The target is the reductase component of a bacterial 4-hydroxyphenylacetate 3-monooxygenase: MTNISSGLTDLDVREAMARLVTGVTVVTTHGADGDAGTTINSFTMITLEPPTVMICLNTRNRGYAAVAESGRFAVNVLSGSQAWIAELFATPGLSQHERFARLDTTRAGTGCPIIAGAASWLDCTVTEARRIGTHGVFFAEVKDAGVDRLDEVPLVYFRRSMHPLRHSTA

The starting design is a 71-residue minibinder: SLEELEEEILEEMMELQEELSEMYEQAKEDSGGKPSGLFKDEEVFEKFMQKFWKMQALKQLLIAVLAAMNQ

The binder's two helices and connecting loop cover target strands bearing hydrophobic Ile46, Met54, Ile132, Val137 and Phe139. Helix 2 also reaches the target's Val21, Thr22, Phe158 and Leu165. Every structure and binding outcome here comes from computation, not experiment.

## Variant 1

Problem: Binder Leu10, in helix 1, rests against target Arg14, and Glu42, in helix 2, forms a salt bridge with target Arg130. Does predicted binding survive L10F and E42A intact?

Solution: Yes, essentially intact. Phe10 only grazes Arg14 and Ala42 loses the salt bridge, suggesting that neither original contact is essential. The starting sequence remains the working design.

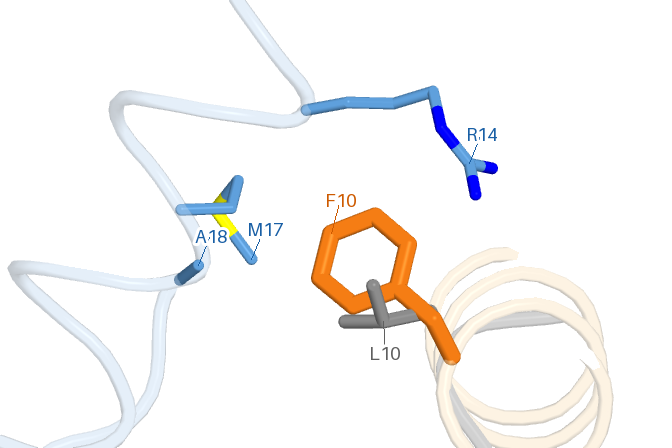
L10F beside target Arg14, Met17 and Ala18, with the old side chain gray, the new one orange and target residues blue. The close-ups each come from a single predicted structure, whose polar contacts are dashed; the text follows the consensus of the predictions, so the two can differ.

## Variant 2

Problem: In binder helix 1, Ser21 hydrogen-bonds to target Thr47, while Glu29 has no lasting target contact. Say we introduce S21E and E29A: gain, loss or no real change in predicted binding?

Solution: A large gain, and both edits enter the working design. Glu21 keeps the hydrogen bond and also lies against Thr47. The binder's loop adds backbone hydrogen bonds to target Thr127 and Glu128, though some packing elsewhere disappears. Glutamate's longer reach may help, but its effect cannot be separated from E29A's.

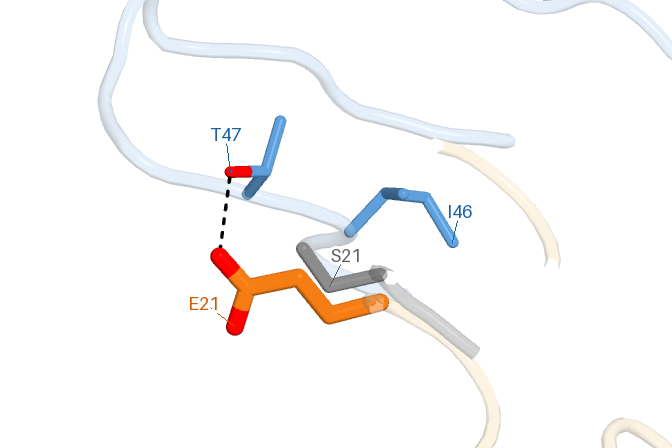
S21E beside target Ile46 and Thr47.

## Variant 3

Problem: The backbone of binder loop residue Gly37 hydrogen-bonds to target Glu128. Gln56, in helix 2, touches target Ser42 and hydrogen-bonds to Thr44. Do G37N and Q56M help or hurt?

Solution: They hurt predicted binding and are dropped. Met56 keeps only the Ser42 contact, and the loop loses bonds to target Thr127 and Glu128. The missing hydrogen bonds may contribute, though neither edit is isolated.

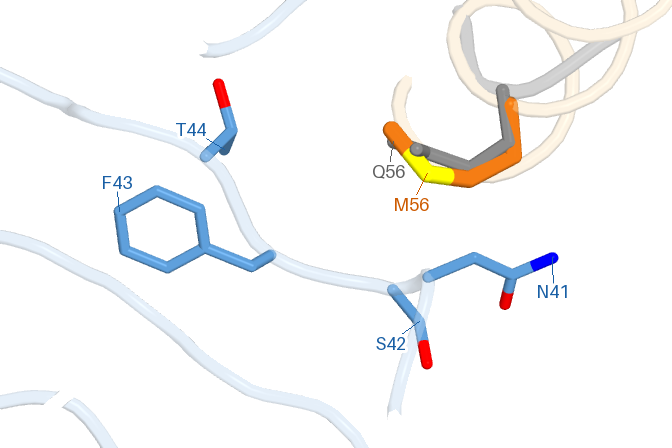
Q56M beside target Ser42, Phe43 and Thr44.

## Variant 4

Problem: Binder Glu25, in helix 1, skims target Thr47 and Glu49. Lys59, in helix 2, hydrogen-bonds to target Phe43's backbone. Would binding be better or worse after E25H and K59L?

Solution: Worse, by prediction, so neither is kept. His25 hydrogen-bonds to Thr47 and Leu59 meets target Val21, but loop contacts fall away. Leucine's side chain cannot donate a hydrogen bond, which plausibly accounts for part of the loss.

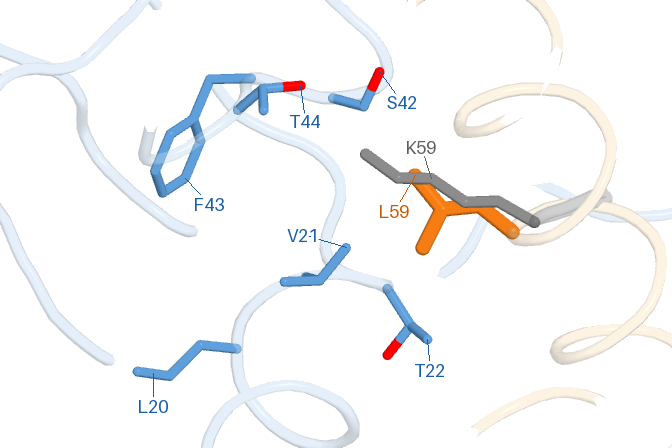
K59L beside target Val21, Thr22 and Phe43.

## Variant 5

Problem: E25Y and K59T replace the same binder residues, one near target Thr47 and Glu49, the other bonded to target Phe43. Is a colleague right to expect poorer binding?

Solution: Yes, predicted binding is far poorer, and both are discarded. Tyr25 hydrogen-bonds to Thr47 and Glu49's backbone, but Thr59 hardly reaches target Val21, and loop contacts again disappear. Threonine is probably too short to replace lysine's bond.

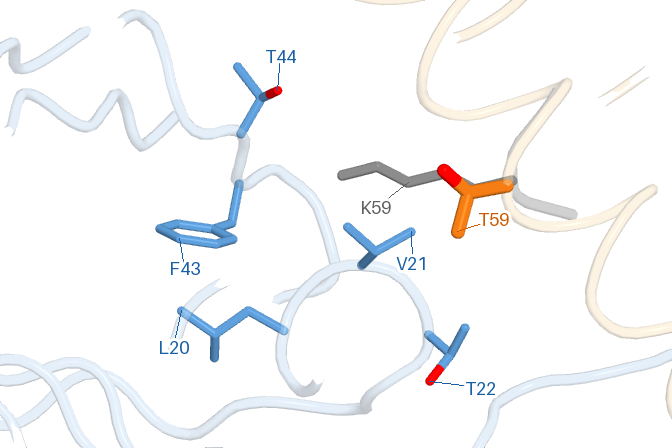
K59T beside target Val21, Thr22 and Phe43.

## Variant 6

Problem: In binder helix 2, Trp53 lies against target Cys56, and Ala67 against target Phe158. Does modelled binding come through W53K and A67P intact?

Solution: No, it weakens greatly, and the working design stands. Lys53 finds no stable partner, and Pro67 only brushes target His167. Lost aromatic packing and proline's tendency to disrupt helices are both plausible causes.

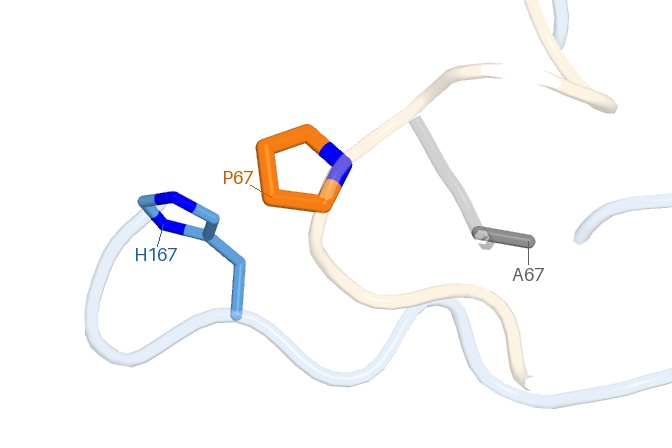
A67P near target His167, with the old binder laid onto the new pose.

## Variant 7

Problem: In binder helix 2, Met49 nestles among target Met54, Ile132 and Val137, while Gln56 contacts target Ser42 and Thr44. Suppose we make M49L and Q56T: gain, loss or no real change?

Solution: A large predicted loss, so neither is carried forward. Leu49 retains only Ile132, and Thr56 has no steady contact. These shorter, branched side chains seem to lack the necessary reach.

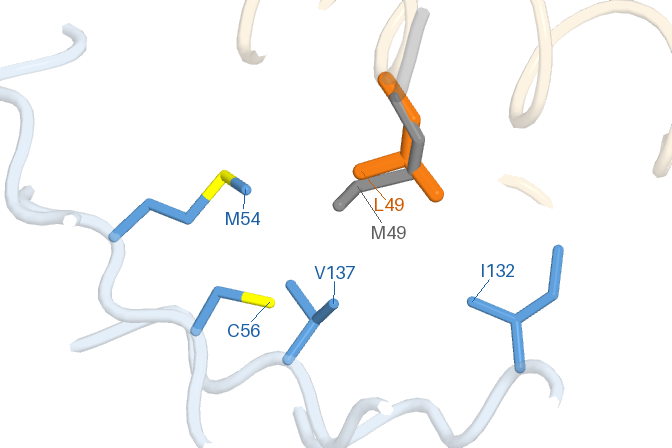
M49L beside target Met54, Ile132 and Val137.

## Variant 8

Problem: Binder Glu25 lightly touches target Thr47 and Glu49, and Gln60, in helix 2, grazes target Tyr157. Do E25V and Q60I help or hurt?

Solution: They hurt predicted binding badly and are set aside. Neither new residue holds a target contact, and the loop loses bonds to target Thr127 and Glu128. These changes do not readily explain so large a drop.

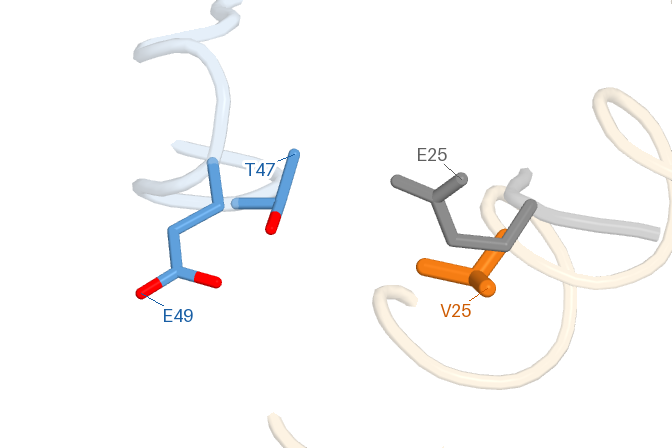
E25V beside target Thr47 and Glu49.

## Variant 9

Problem: Binder Gln56 contacts target Ser42 and Thr44, and Ile63, further along helix 2, sits against target Thr22, Val156 and Phe158. Would the binder bind better or worse after Q56M and I63A?

Solution: Better, the prediction says, and both join the working design. Met56 lies along target Ser42 and Phe43, Ala63 makes only glancing contact, and binder Leu62 regains target Thr22. Since Q56M fares worse alongside G37N, context appears to matter: a smaller residue at 63 may let the helix settle more comfortably.

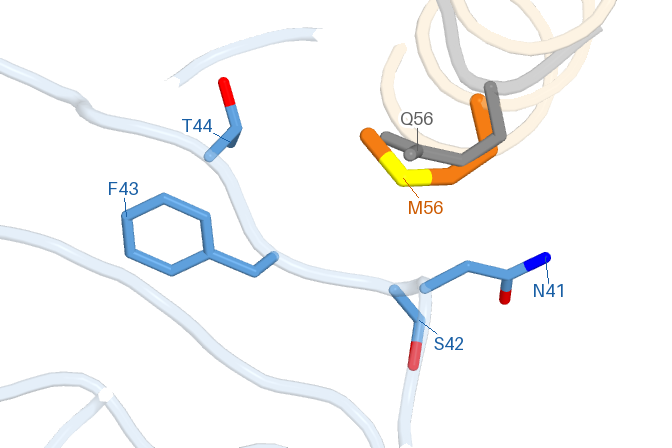
Q56M beside target Ser42, Phe43 and Thr44.

## Variant 10

Problem: Binder Gly37 bonds through its backbone to target Glu128, and Met55, in helix 2, just reaches target Thr44. Do G37N and M55L weaken binding, as a colleague suspects?

Solution: No, predicted binding is comparable, and the working design is unchanged. Leu55 rests on Thr44, while the loop loses bonds to target Thr127 and Glu128. Either those bonds matter little or new contacts offset them.

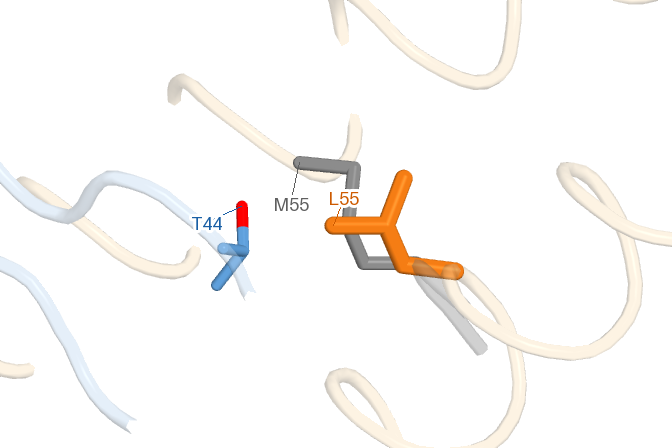
M55L beside target Thr44.

## Variant 11

Problem: Binder Glu12, in helix 1, has no regular target partner, and loop residue Ser36 skims target Thr127 and Glu128. Does predicted binding survive E12Q and S36T?

Solution: Yes, it is about the same, and neither edit is adopted. Gln12 stays unengaged and Thr36 skims the same pair, so these conservative edits probably lie too far out to matter.

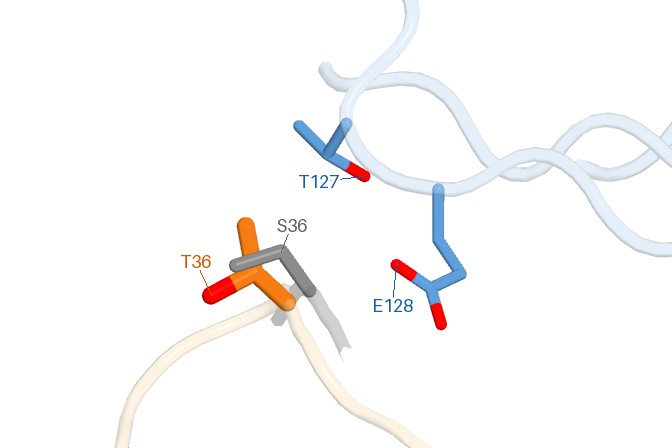
S36T beside target Thr127 and Glu128.

## Variant 12

Problem: Binder Tyr24, in helix 1, presses against target Ile46, Thr47, Thr52 and Phe139, while Ala63 grazes target Thr22 and Tyr157. Say we build in Y24F and A63M: gain, loss or no real change?

Solution: A predicted loss, so both are dropped. Phe24 keeps the same partners, and Met63 contacts target Thr22, Val156 and Tyr157. Added bulk at 63 may be unwelcome, consistent with variant 9, although tyrosine's missing hydroxyl could also count.

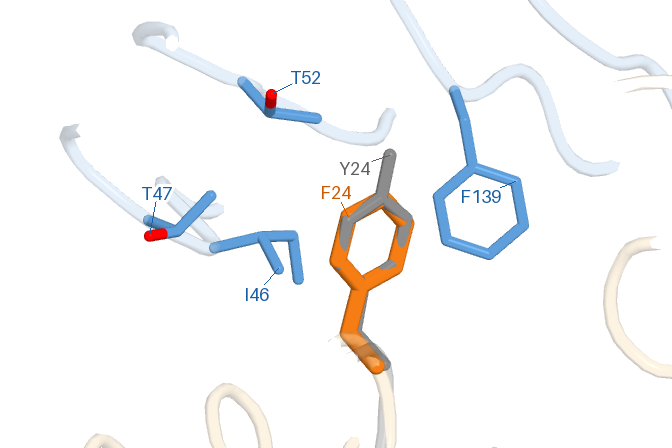
Y24F beside target Ile46, Thr47, Thr52 and Phe139.

## Variant 13

Problem: Binder Leu5, in helix 1, makes no sustained target contact, and Ser36 brushes target Thr127 and Glu128. Do L5E and S36T help or hurt predicted binding?

Solution: Neither, and the working design stays. Glu5 finds no partner and Thr36 remains marginal. The added charge is presumably tolerated because it sits outside the interface.

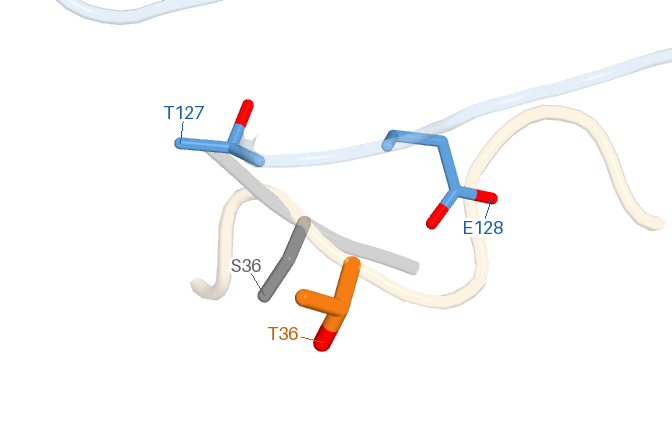
S36T near target Thr127 and Glu128.

## Variant 14

Problem: In binder helix 2, Phe45 lies against target Arg130, Ile132 and Val137, and Leu66 against target Leu165. Would binding be better or worse after F45Q and L66I?

Solution: Far worse, by prediction, and neither is kept. The variant cannot be placed reliably on the target, so its contacts are unknown. Putting polar glutamine against a hydrophobic patch is the likelier cause, but L66I may contribute.

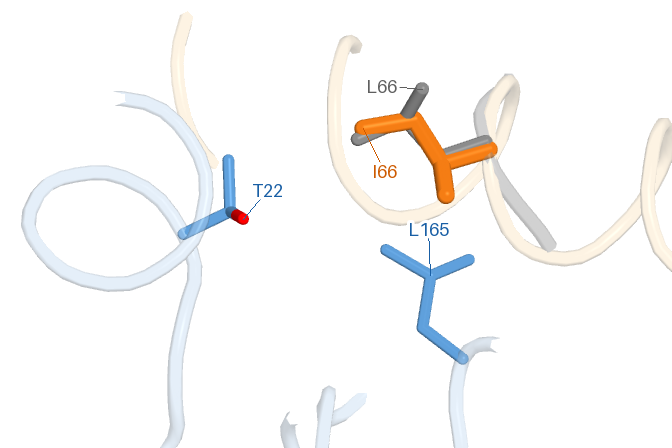
L66I near target Thr22 and Leu165, with the variant laid onto the earlier design's pose.

## Variant 15

Problem: Binder Lys59 now hydrogen-bonds to the backbone of target Val21 and Phe43, and Ala64, also in helix 2, touches target Phe158. A colleague expects K59H and A64L to weaken binding. Is that so?

Solution: No, modelled binding is comparable, and the working design holds. Leu64 loses Phe158, but His59 keeps the Val21 bond. Preserving a bond to the target's backbone may explain why this variant fares better than those with leucine or threonine at 59.

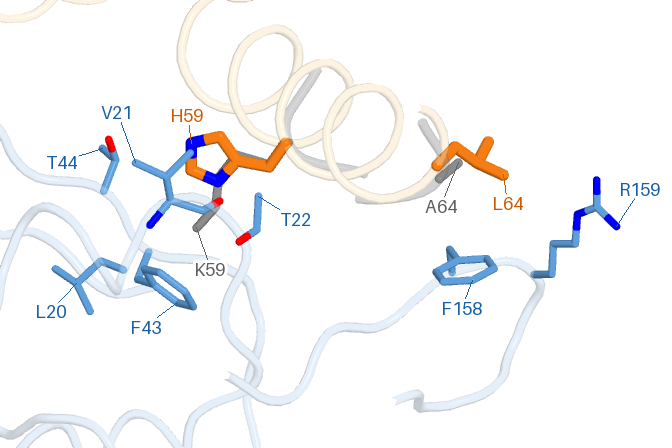
K59H and A64L with target Val21, Phe43 and Phe158.

## What the target wants

The best design carries S21E, E29A, Q56M and I63A, and is predicted to bind far better than the start, with a confidently modelled interface: SLEELEEEILEEMMELQEELEEMYEQAKADSGGKPSGLFKDEEVFEKFMQKFWKMMALKQLLAAVLAAMNQ

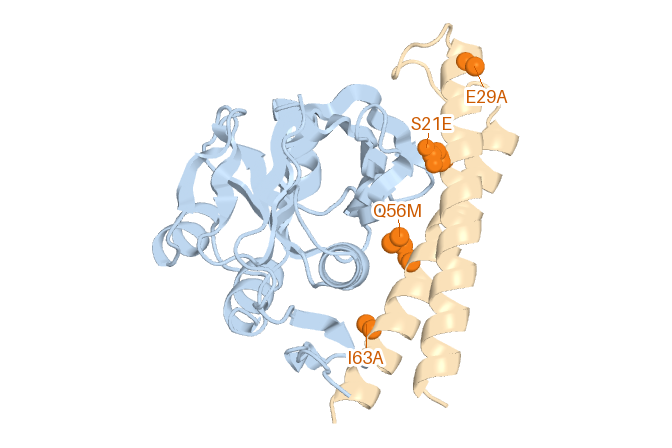
The final complex, target pale blue and binder pale orange, with side chains that differ from the start as orange spheres.

The predictions favor large hydrophobic binder residues over the target's strands: Tyr24, Phe45, Met49 and Trp53, alongside the untested Phe48 and Phe52. Around this core, they favor Glu21 reaching target Thr47, a hydrogen-bond donor at binder position 59 long enough to meet the target's backbone, and Met56 paired with small Ala63.

They disfavor binder variants with polar replacements at 45 or 53, shorter branched residues at 49, 56 or 59, bulk at 63, or proline at 67. Every variant replacing Glu25 also fares worse, even when that position gains contacts. Because all edits come in pairs, these preferences for individual positions remain inferences.